Minibinder design against a rosid peptidase S26 domain-containing protein

Target sequence: MRAMMFWRNLEQIGLTAIDLRNMAFSLVKFSCCLHVTATYLVDPSVCRGPSMIPTIGPMTSFLLTERISPRFGKVERGDLVIVQSPENPRKFSCKRLLGLEGDSVTFLVDPKNSDKCETVVVPKGHVWVQGDNIYNSRDSRQLGPVPYGLLQAKVFWRLWPPGGFGPLGKI

Starting binder sequence: LKEMIRQFRMVTRIFRKMMRLPRKMVRETLRTEREILRKAPPGSKEARRAKMMIRAALRNNKRHLKPDKGMYKHILLLVILFHLD

Predicted complex (target, then binder):
Amino acid sequence: MRAMMFWRNLEQIGLTAIDLRNMAFSLVKFSCCLHVTATYLVDPSVCRGPSMIPTIGPMTSFLLTERISPRFGKVERGDLVIVQSPENPRKFSCKRLLGLEGDSVTFLVDPKNSDKCETVVVPKGHVWVQGDNIYNSRDSRQLGPVPYGLLQAKVFWRLWPPGGFGPLGKI
Amino acid sequence: LKEMIRQFRMVTRIFRKMMRLPRKMVRETLRTEREILRKAPPGSKEARRAKMMIRAALRNNKRHLKPDKGMYKHILLLVILFHLD
Repeated sequence: MRAMMFWRNLEQIGLTAIDLRNMAFSLVKFSCCLHVTATYLVDPSVCRGPSMIPTIGPMTSFLLTERISPRFGKVERGDLVIVQSPENPRKFSCKRLLGLEGDSVTFLVDPKNSDKCETVVVPKGHVWVQGDNIYNSRDSRQLGPVPYGLLQAKVFWRLWPPGGFGPLGKI
Repeated sequence: LKEMIRQFRMVTRIFRKMMRLPRKMVRETLRTEREILRKAPPGSKEARRAKMMIRAALRNNKRHLKPDKGMYKHILLLVILFHLD
């Protein structure tokens, strides 16, 4: 009687252990996939500051970015991109891609004081990026075309603030 | 085993293709900016900007073209985990 109950309990413990093992393998596999994805493909990014008003507010926003499109040349005009500053290698900013190699880009030279515009042809190996806030952004209007290699990622989704949760890109 | 090796080779080939365009773009950037610097008057704003852009491109090239041995280890681990399951 007692030996029979002991054996049944041991069998039940074994079945539970198998289920726990399978769940642990699934968690490890999921965690490893997530790690590789975040490390090499898609990662969250933080954006704040006035340069992308009204598209992205001055308060801290959490965005999803992907590193694939810039590396395969699949970025298009109107895309939101993360750009490393040529002036400060530790500074990254979100800008809108407005010109690719060979494009003619027309921009306001001094939007606060004048309607004067200039047109620039984007040279080989470069892109033209601007902040959506035409009045307060340090971008290609001041720096000229920036090297293509400084495009780090393409922004495609907003995680935070919750009121803006969802797809983010060109309209 | 052969399927695991094939999957590993396929994934690593895709990541290697991700390096090809950035390397091309660095060469094009450097060619363009060096021509600008050559034509610009010494000490001009245009010359200073060209030097800044060359420096930025070279920093970016060093970061992105360096082999990442850890990446291959992570890919191999994933292939093994999916094969076991």

All structures and binding effects here were computed, not measured, and could be mistaken.

1. The first mutant was R59M, in the binder's second helix, where Arg59 hydrogen-bonded to the backbone of target Pro86 and lay against Pro89. The prediction placed it level with the baseline, the starting design, which stayed. Methionine lost the hydrogen bond but packed on target Pro89 and Arg90, suggesting that the bond was dispensable.

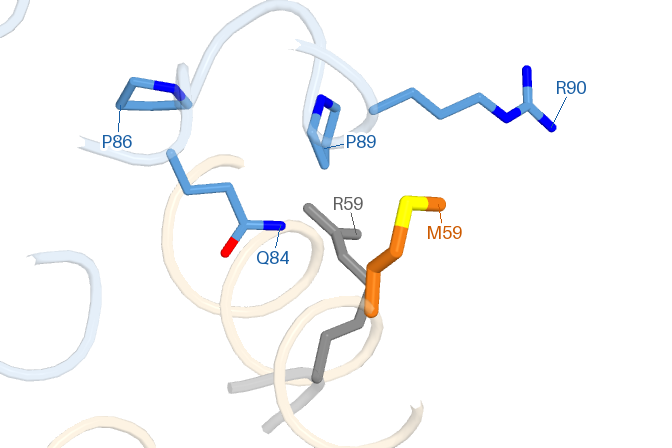
R59M near target Pro86, Pro89 and Arg90, with the old side chain gray, the new one orange and target residues blue. Throughout, dashed lines are the polar contacts of just the one model drawn; the discussion ignores those that don't recur across predictions.

2. This mutant combined K17Y, L21I and R49W. Lys17 had grazed target Phe72, Leu21 had packed on target Arg71 and Phe72, and Arg49 had brushed target Gln142 and Leu143. It was predicted to be a far worse binder. Tyr17 reached Phe72, Ile21 kept both partners, and Trp49 settled on target Leu143 as binder Met53 left it. The contacts did not explain so large a drop.

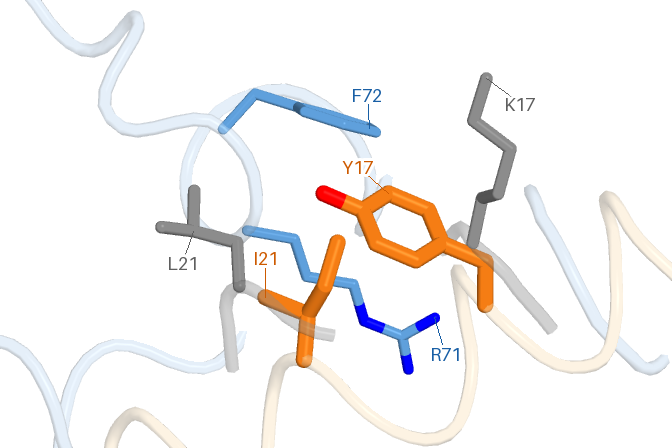
L21I and K17Y beside target Arg71 and Phe72, with the old binder overlaid on the new pose.

3. L21K, M52Q and L81E replaced three hydrophobic residues, which had rested on target Arg71 and Phe72, Pro86 and Glu87, and Lys29 and Cys32, respectively. The model suggested that the mutant may well bind less tightly than the baseline. Lys21 still reached Phe72, but Gln52 and Glu81 hardly met the target. Lost nonpolar packing was a likely cause, though no swap was isolated.

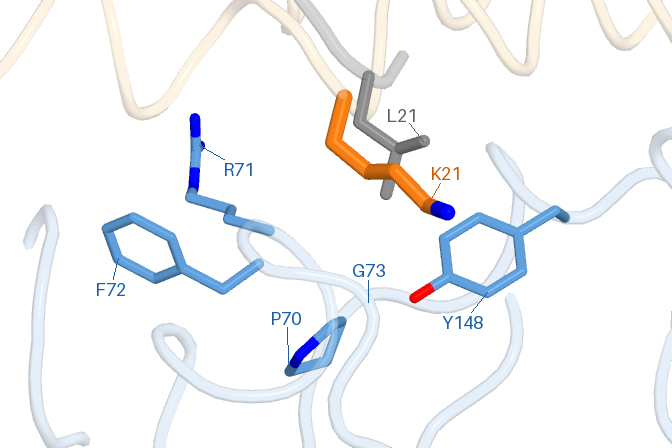
L21K near target Arg71, Phe72 and Gly73.

4. E28D, H64Q and D68E came together. Glu28 had skimmed target Lys124 and Gly125, His64 had skimmed target Arg71 and Gln152, and Asp68 had no steady partner. With these swaps, predicted binding improved, and all three entered the baseline. Gln64 hydrogen-bonded to Arg71, the longer Glu68 formed a salt bridge with it, and Asp28 packed on Lys124 despite the like charge of target Glu101 nearby. Engaging Arg71 plausibly helped, but the credit belonged to the set.

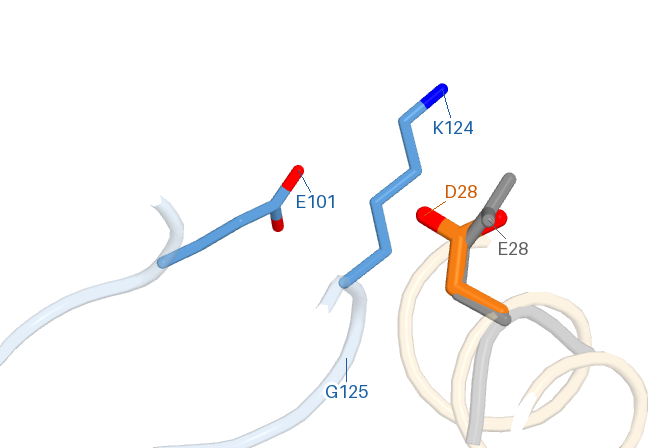
E28D among target Glu101, Lys124 and Gly125.

5. Q64E put a charge on the residue that hydrogen-bonded to target Arg71. According to the prediction, this mutant bound worse than the baseline. Glu64 did form a salt bridge with Arg71, but binder Glu68 already supplied one. A second acid a helical turn away may have cost more in repulsion and lost hydration than it returned.

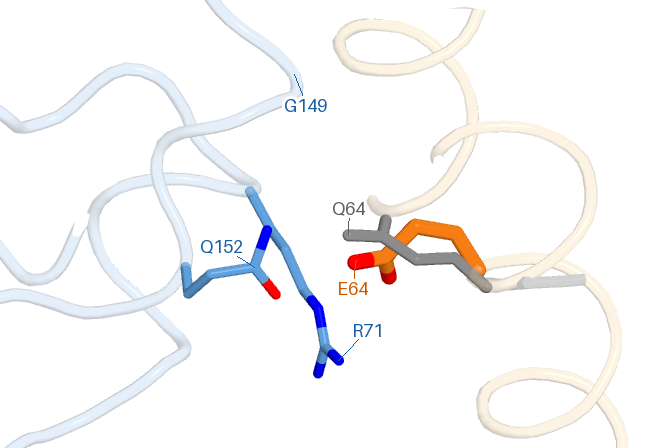
Q64E near target Arg71, Gly149 and Gln152.

6. The next swaps were M25F, T32I and M52I. Met25 had lain on target Gly125 and Tyr148, and Met52 on target Pro86 and Glu87. Thr32 had packed on target Pro123 and His126 and hydrogen-bonded to the Lys124 backbone. Binding was expected to weaken greatly. Phe25 kept only Tyr148, Ile52 kept only Pro86, and Ile32, lacking a hydroxyl, lost the hydrogen bond and most of its packing. Any of these losses could have contributed.

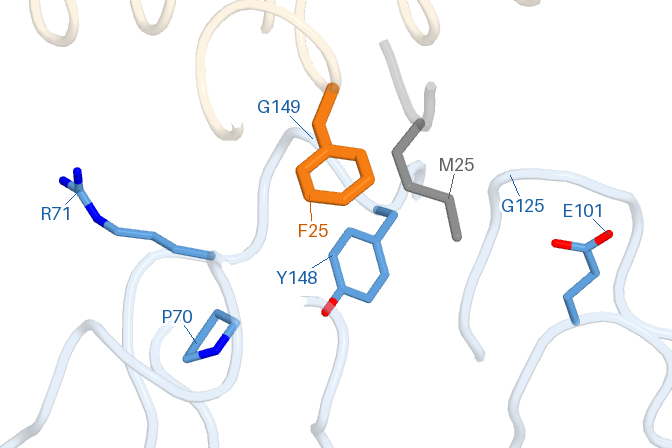
M25F near target Gly125 and Tyr148.

7. A56R, A57G and L81Q all fell in the second helix. Ala56 had sat against target Pro86 and Leu150, Ala57 against target Pro147, and Leu81 against target Val28, Lys29 and Cys32. The prediction put this mutant far below the baseline. The binder shifted on the target: Arg56 hydrogen-bonded to the Pro86 backbone but left Leu150, Gly57 made no steady contact, and Gln81 lost Cys32. Arginine may have been too large for an alanine's space, and glycine may have loosened the helix.

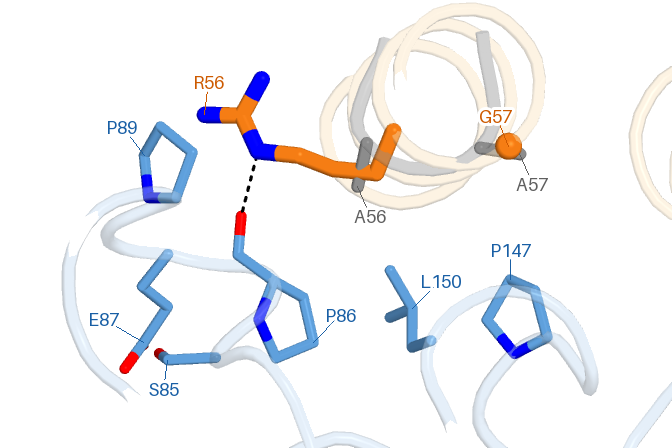
A56R and A57G near target Pro86, Pro89, Pro147 and Leu150.

8. R59M was tried again on the updated baseline, where Arg59 touched only target Pro89. The model rated it a probably neutral change, and it was not kept. Methionine covered the same proline, so the side chain's carbon stretch seemed to matter more than its charge.

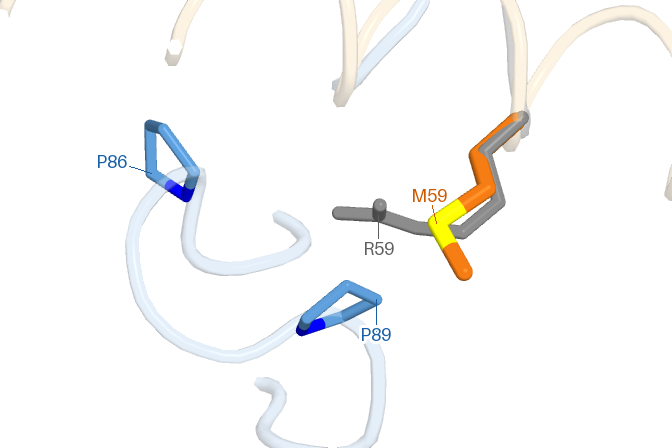
R59M beside target Pro86 and Pro89.

9. This mutant carried M18Q, M52Y and P67A. Met18 had packed on target Arg71 and Phe72, Met52 on target Pro86 and Glu87, and Pro67 had only grazed target Tyr40. By the prediction, it may well bind as tightly as the baseline, which stayed. Gln18 retained Phe72, Tyr52 kept both partners, and Ala67 remained peripheral. Position 52 apparently had room for a ring, though opposing effects could have cancelled.

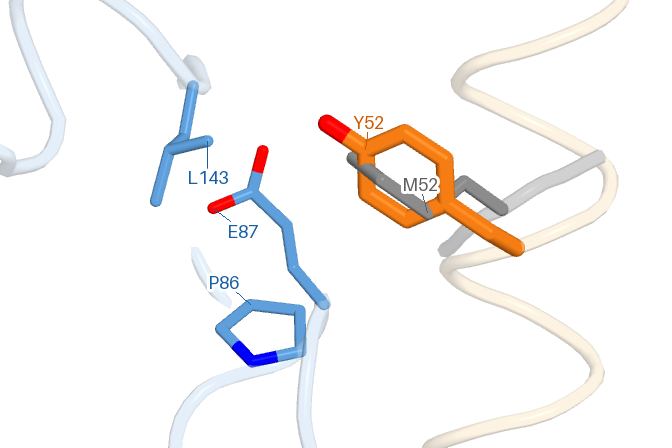
M52Y near target Pro86, Glu87 and Leu143.

10. M25R replaced the first-helix methionine resting on target Gly125 and Tyr148. With this swap, predicted binding was compromised. Arg25 kept only Tyr148, while binder Met18 and Gln64 both lost their contacts with target Arg71. The long, positive side chain may have unsettled the neighboring interface around that arginine.

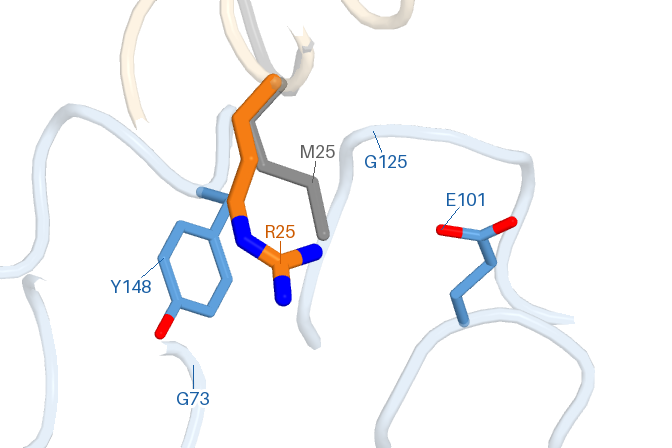
M25R near target Glu101, Gly125 and Tyr148.

11. I14M, L21A and E68Y were combined. Ile14 had brushed target Phe72, Leu21 had packed on it and on target Tyr148, and Glu68 had paired with target Arg71. According to the model, the mutant bound worse than the baseline. Met14 had no steady partner, Ala21 scarcely reached the target, and Tyr68 lay on Arg71 without a salt bridge. The missing bulk at 21 and charge at 68 were both plausible causes.

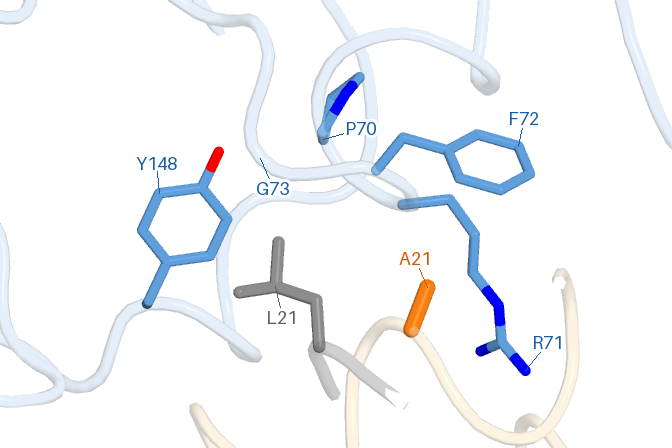
L21A near target Arg71, Phe72 and Tyr148.

12. The swaps here were M25Q, T29L and M52F. Met25 had touched target Gly125 and Tyr148, and Met52 target Pro86 and Glu87. Thr29 had hydrogen-bonded to the Gly125 backbone and packed on target His126 and Pro147. Binding was expected to weaken sharply. The model could not place the binder reliably, so no new contacts could be read. Leucine could not supply threonine's hydrogen bond, making T29L a suspect, though an unproven one.

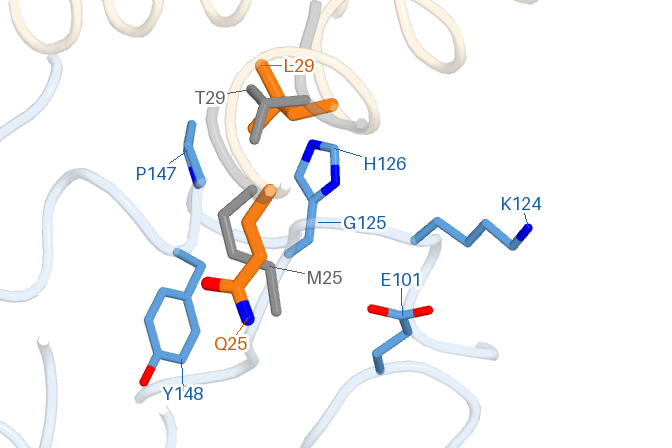
T29L and M25Q near target Gly125, His126, Pro147 and Tyr148.

13. L78Q altered a second-helix leucine that lay across Cys32, Cys33 and Val36 of a target helix. The prediction placed it below the baseline. Gln78 only brushed Cys32, and binder Leu81 and Phe82 each lost a cysteine contact. A polar amide probably suited this nonpolar patch poorly and loosened the neighboring packing too.

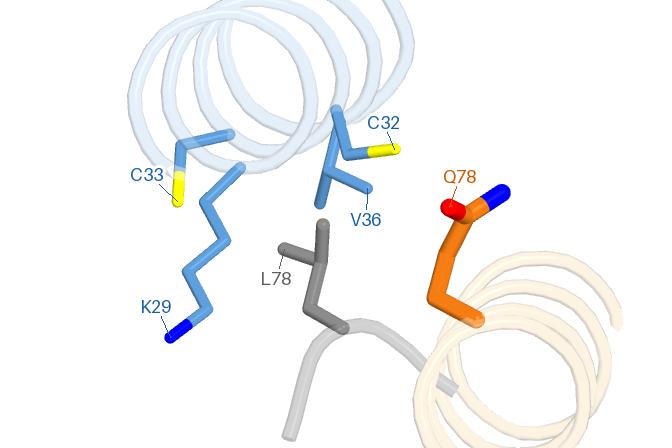
L78Q facing target Cys32, Cys33 and Val36.

14. P22N replaced a proline within the first helix that had packed on target Arg71. The mutant was predicted to be a better binder and became the baseline. Asn22 had no steady target contact, although binder Ile14 now packed on target Phe72. The gain may have been indirect: proline lacks the backbone NH used in helical hydrogen bonds, so replacing it could have let the helix sit more favorably.

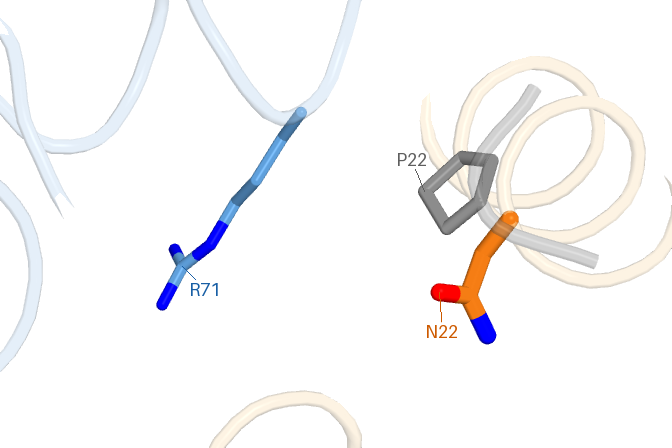
P22N beside target Arg71.

15. T32D, M53L and A56M were made together. Thr32 had hydrogen-bonded to the target Lys124 backbone and packed on Pro123 and His126. Met53 had touched target Pro86, Leu143 and Pro147, and Ala56 target Pro86 and Leu150. The prediction was that this mutant may well bind far less tightly than the baseline. No dependable arrangement of the complex emerged. As with the earlier large losses involving positions 32 and 56, a missing hydroxyl or added bulk could have been responsible.

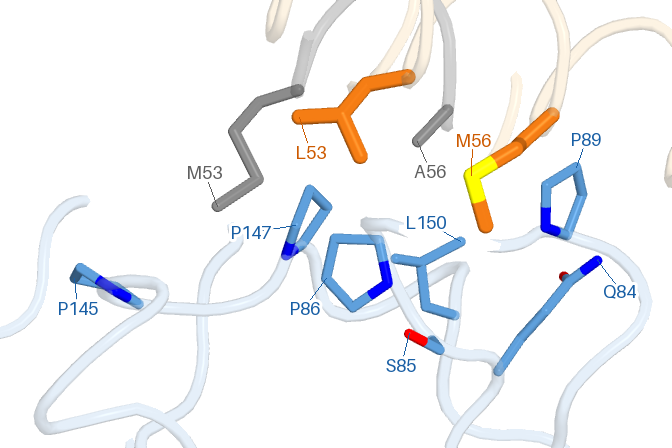
A56M and M53L near target Pro86, Pro147 and Leu150.

16. M25E put an acid in place of the methionine on target Gly125 and Tyr148. Predicted binding was essentially untouched, and the swap was not adopted. Glu25 kept Tyr148 and was tolerated even near the like charge of target Glu101. Since it also gave up Gly125, losing that contact seemed insufficient to explain the M25R result.

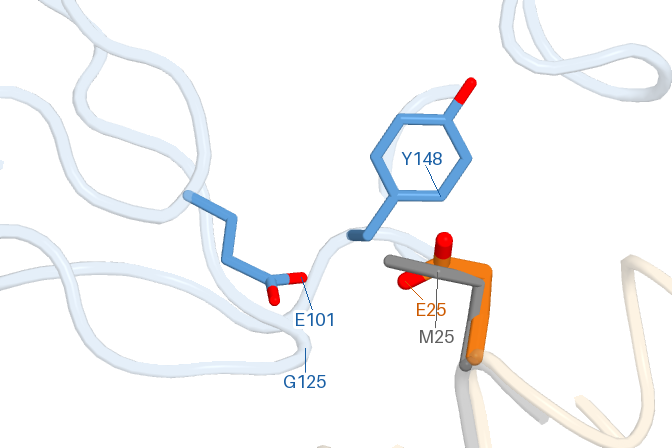
M25E near target Glu101, Gly125 and Tyr148.

17. L21F enlarged a leucine that by then packed only on target Phe72. According to the prediction, the mutant bound no differently from the baseline, so leucine stayed. Phe21 spread over target Arg71, Phe72, Gly73 and Tyr148, and binder Asn22 gained hydrogen bonds to Arg71. The site evidently had room for a ring, but the extra contacts brought no predicted gain.

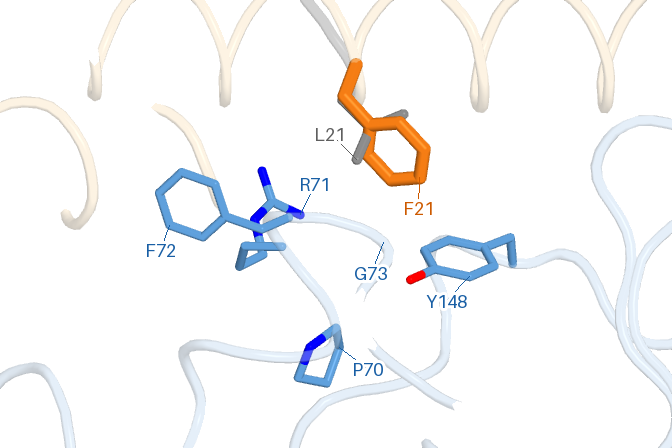
L21F among target Arg71, Phe72, Gly73 and Tyr148.

The best design carried P22N, E28D, H64Q and D68E. It had a confidently modelled interface and was predicted to bind far better than the starting design.

Final binder sequence: LKEMIRQFRMVTRIFRKMMRLNRKMVRDTLRTEREILRKAPPGSKEARRAKMMIRAALRNNKRQLKPEKGMYKHILLLVILFHLD

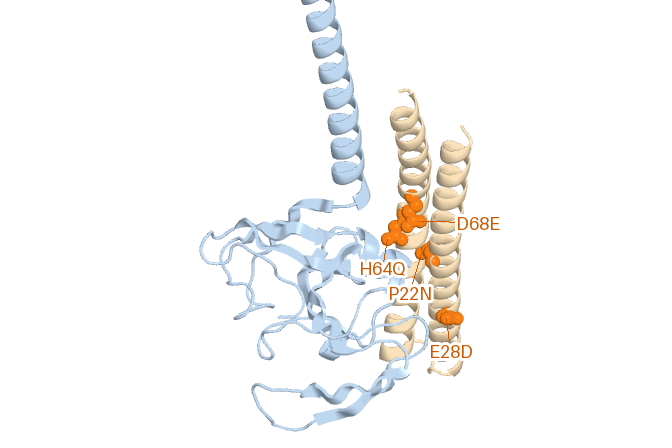
The final complex, with the target pale blue, the binder pale orange and side chains differing from the start as orange spheres.

The predictions favored nonpolar packing on the target's Cys32, Cys33 and Val36 patch, most clearly from binder Leu78, supported by Leu81 and Phe82. Near target Arg71, they favored neutral Gln64 with acidic Glu68, gained together with Asp28, and asparagine over proline at binder position 22. Evidence from combined swaps alone favored keeping binder Thr29 and Thr32 for their hydrogen bonds to the target's Gly125 and Lys124 backbone, small Ala56 and Ala57 against target Pro86, Pro147 and Leu150, and a sizeable hydrophobic residue at 21 against target Phe72.

Binder position 59 accepted arginine or methionine, and 25 methionine or glutamate. The predictions disfavored arginine at 25, a second acid at 64 and glutamine at 78, and extra contacts alone did not reliably mean tighter predicted binding.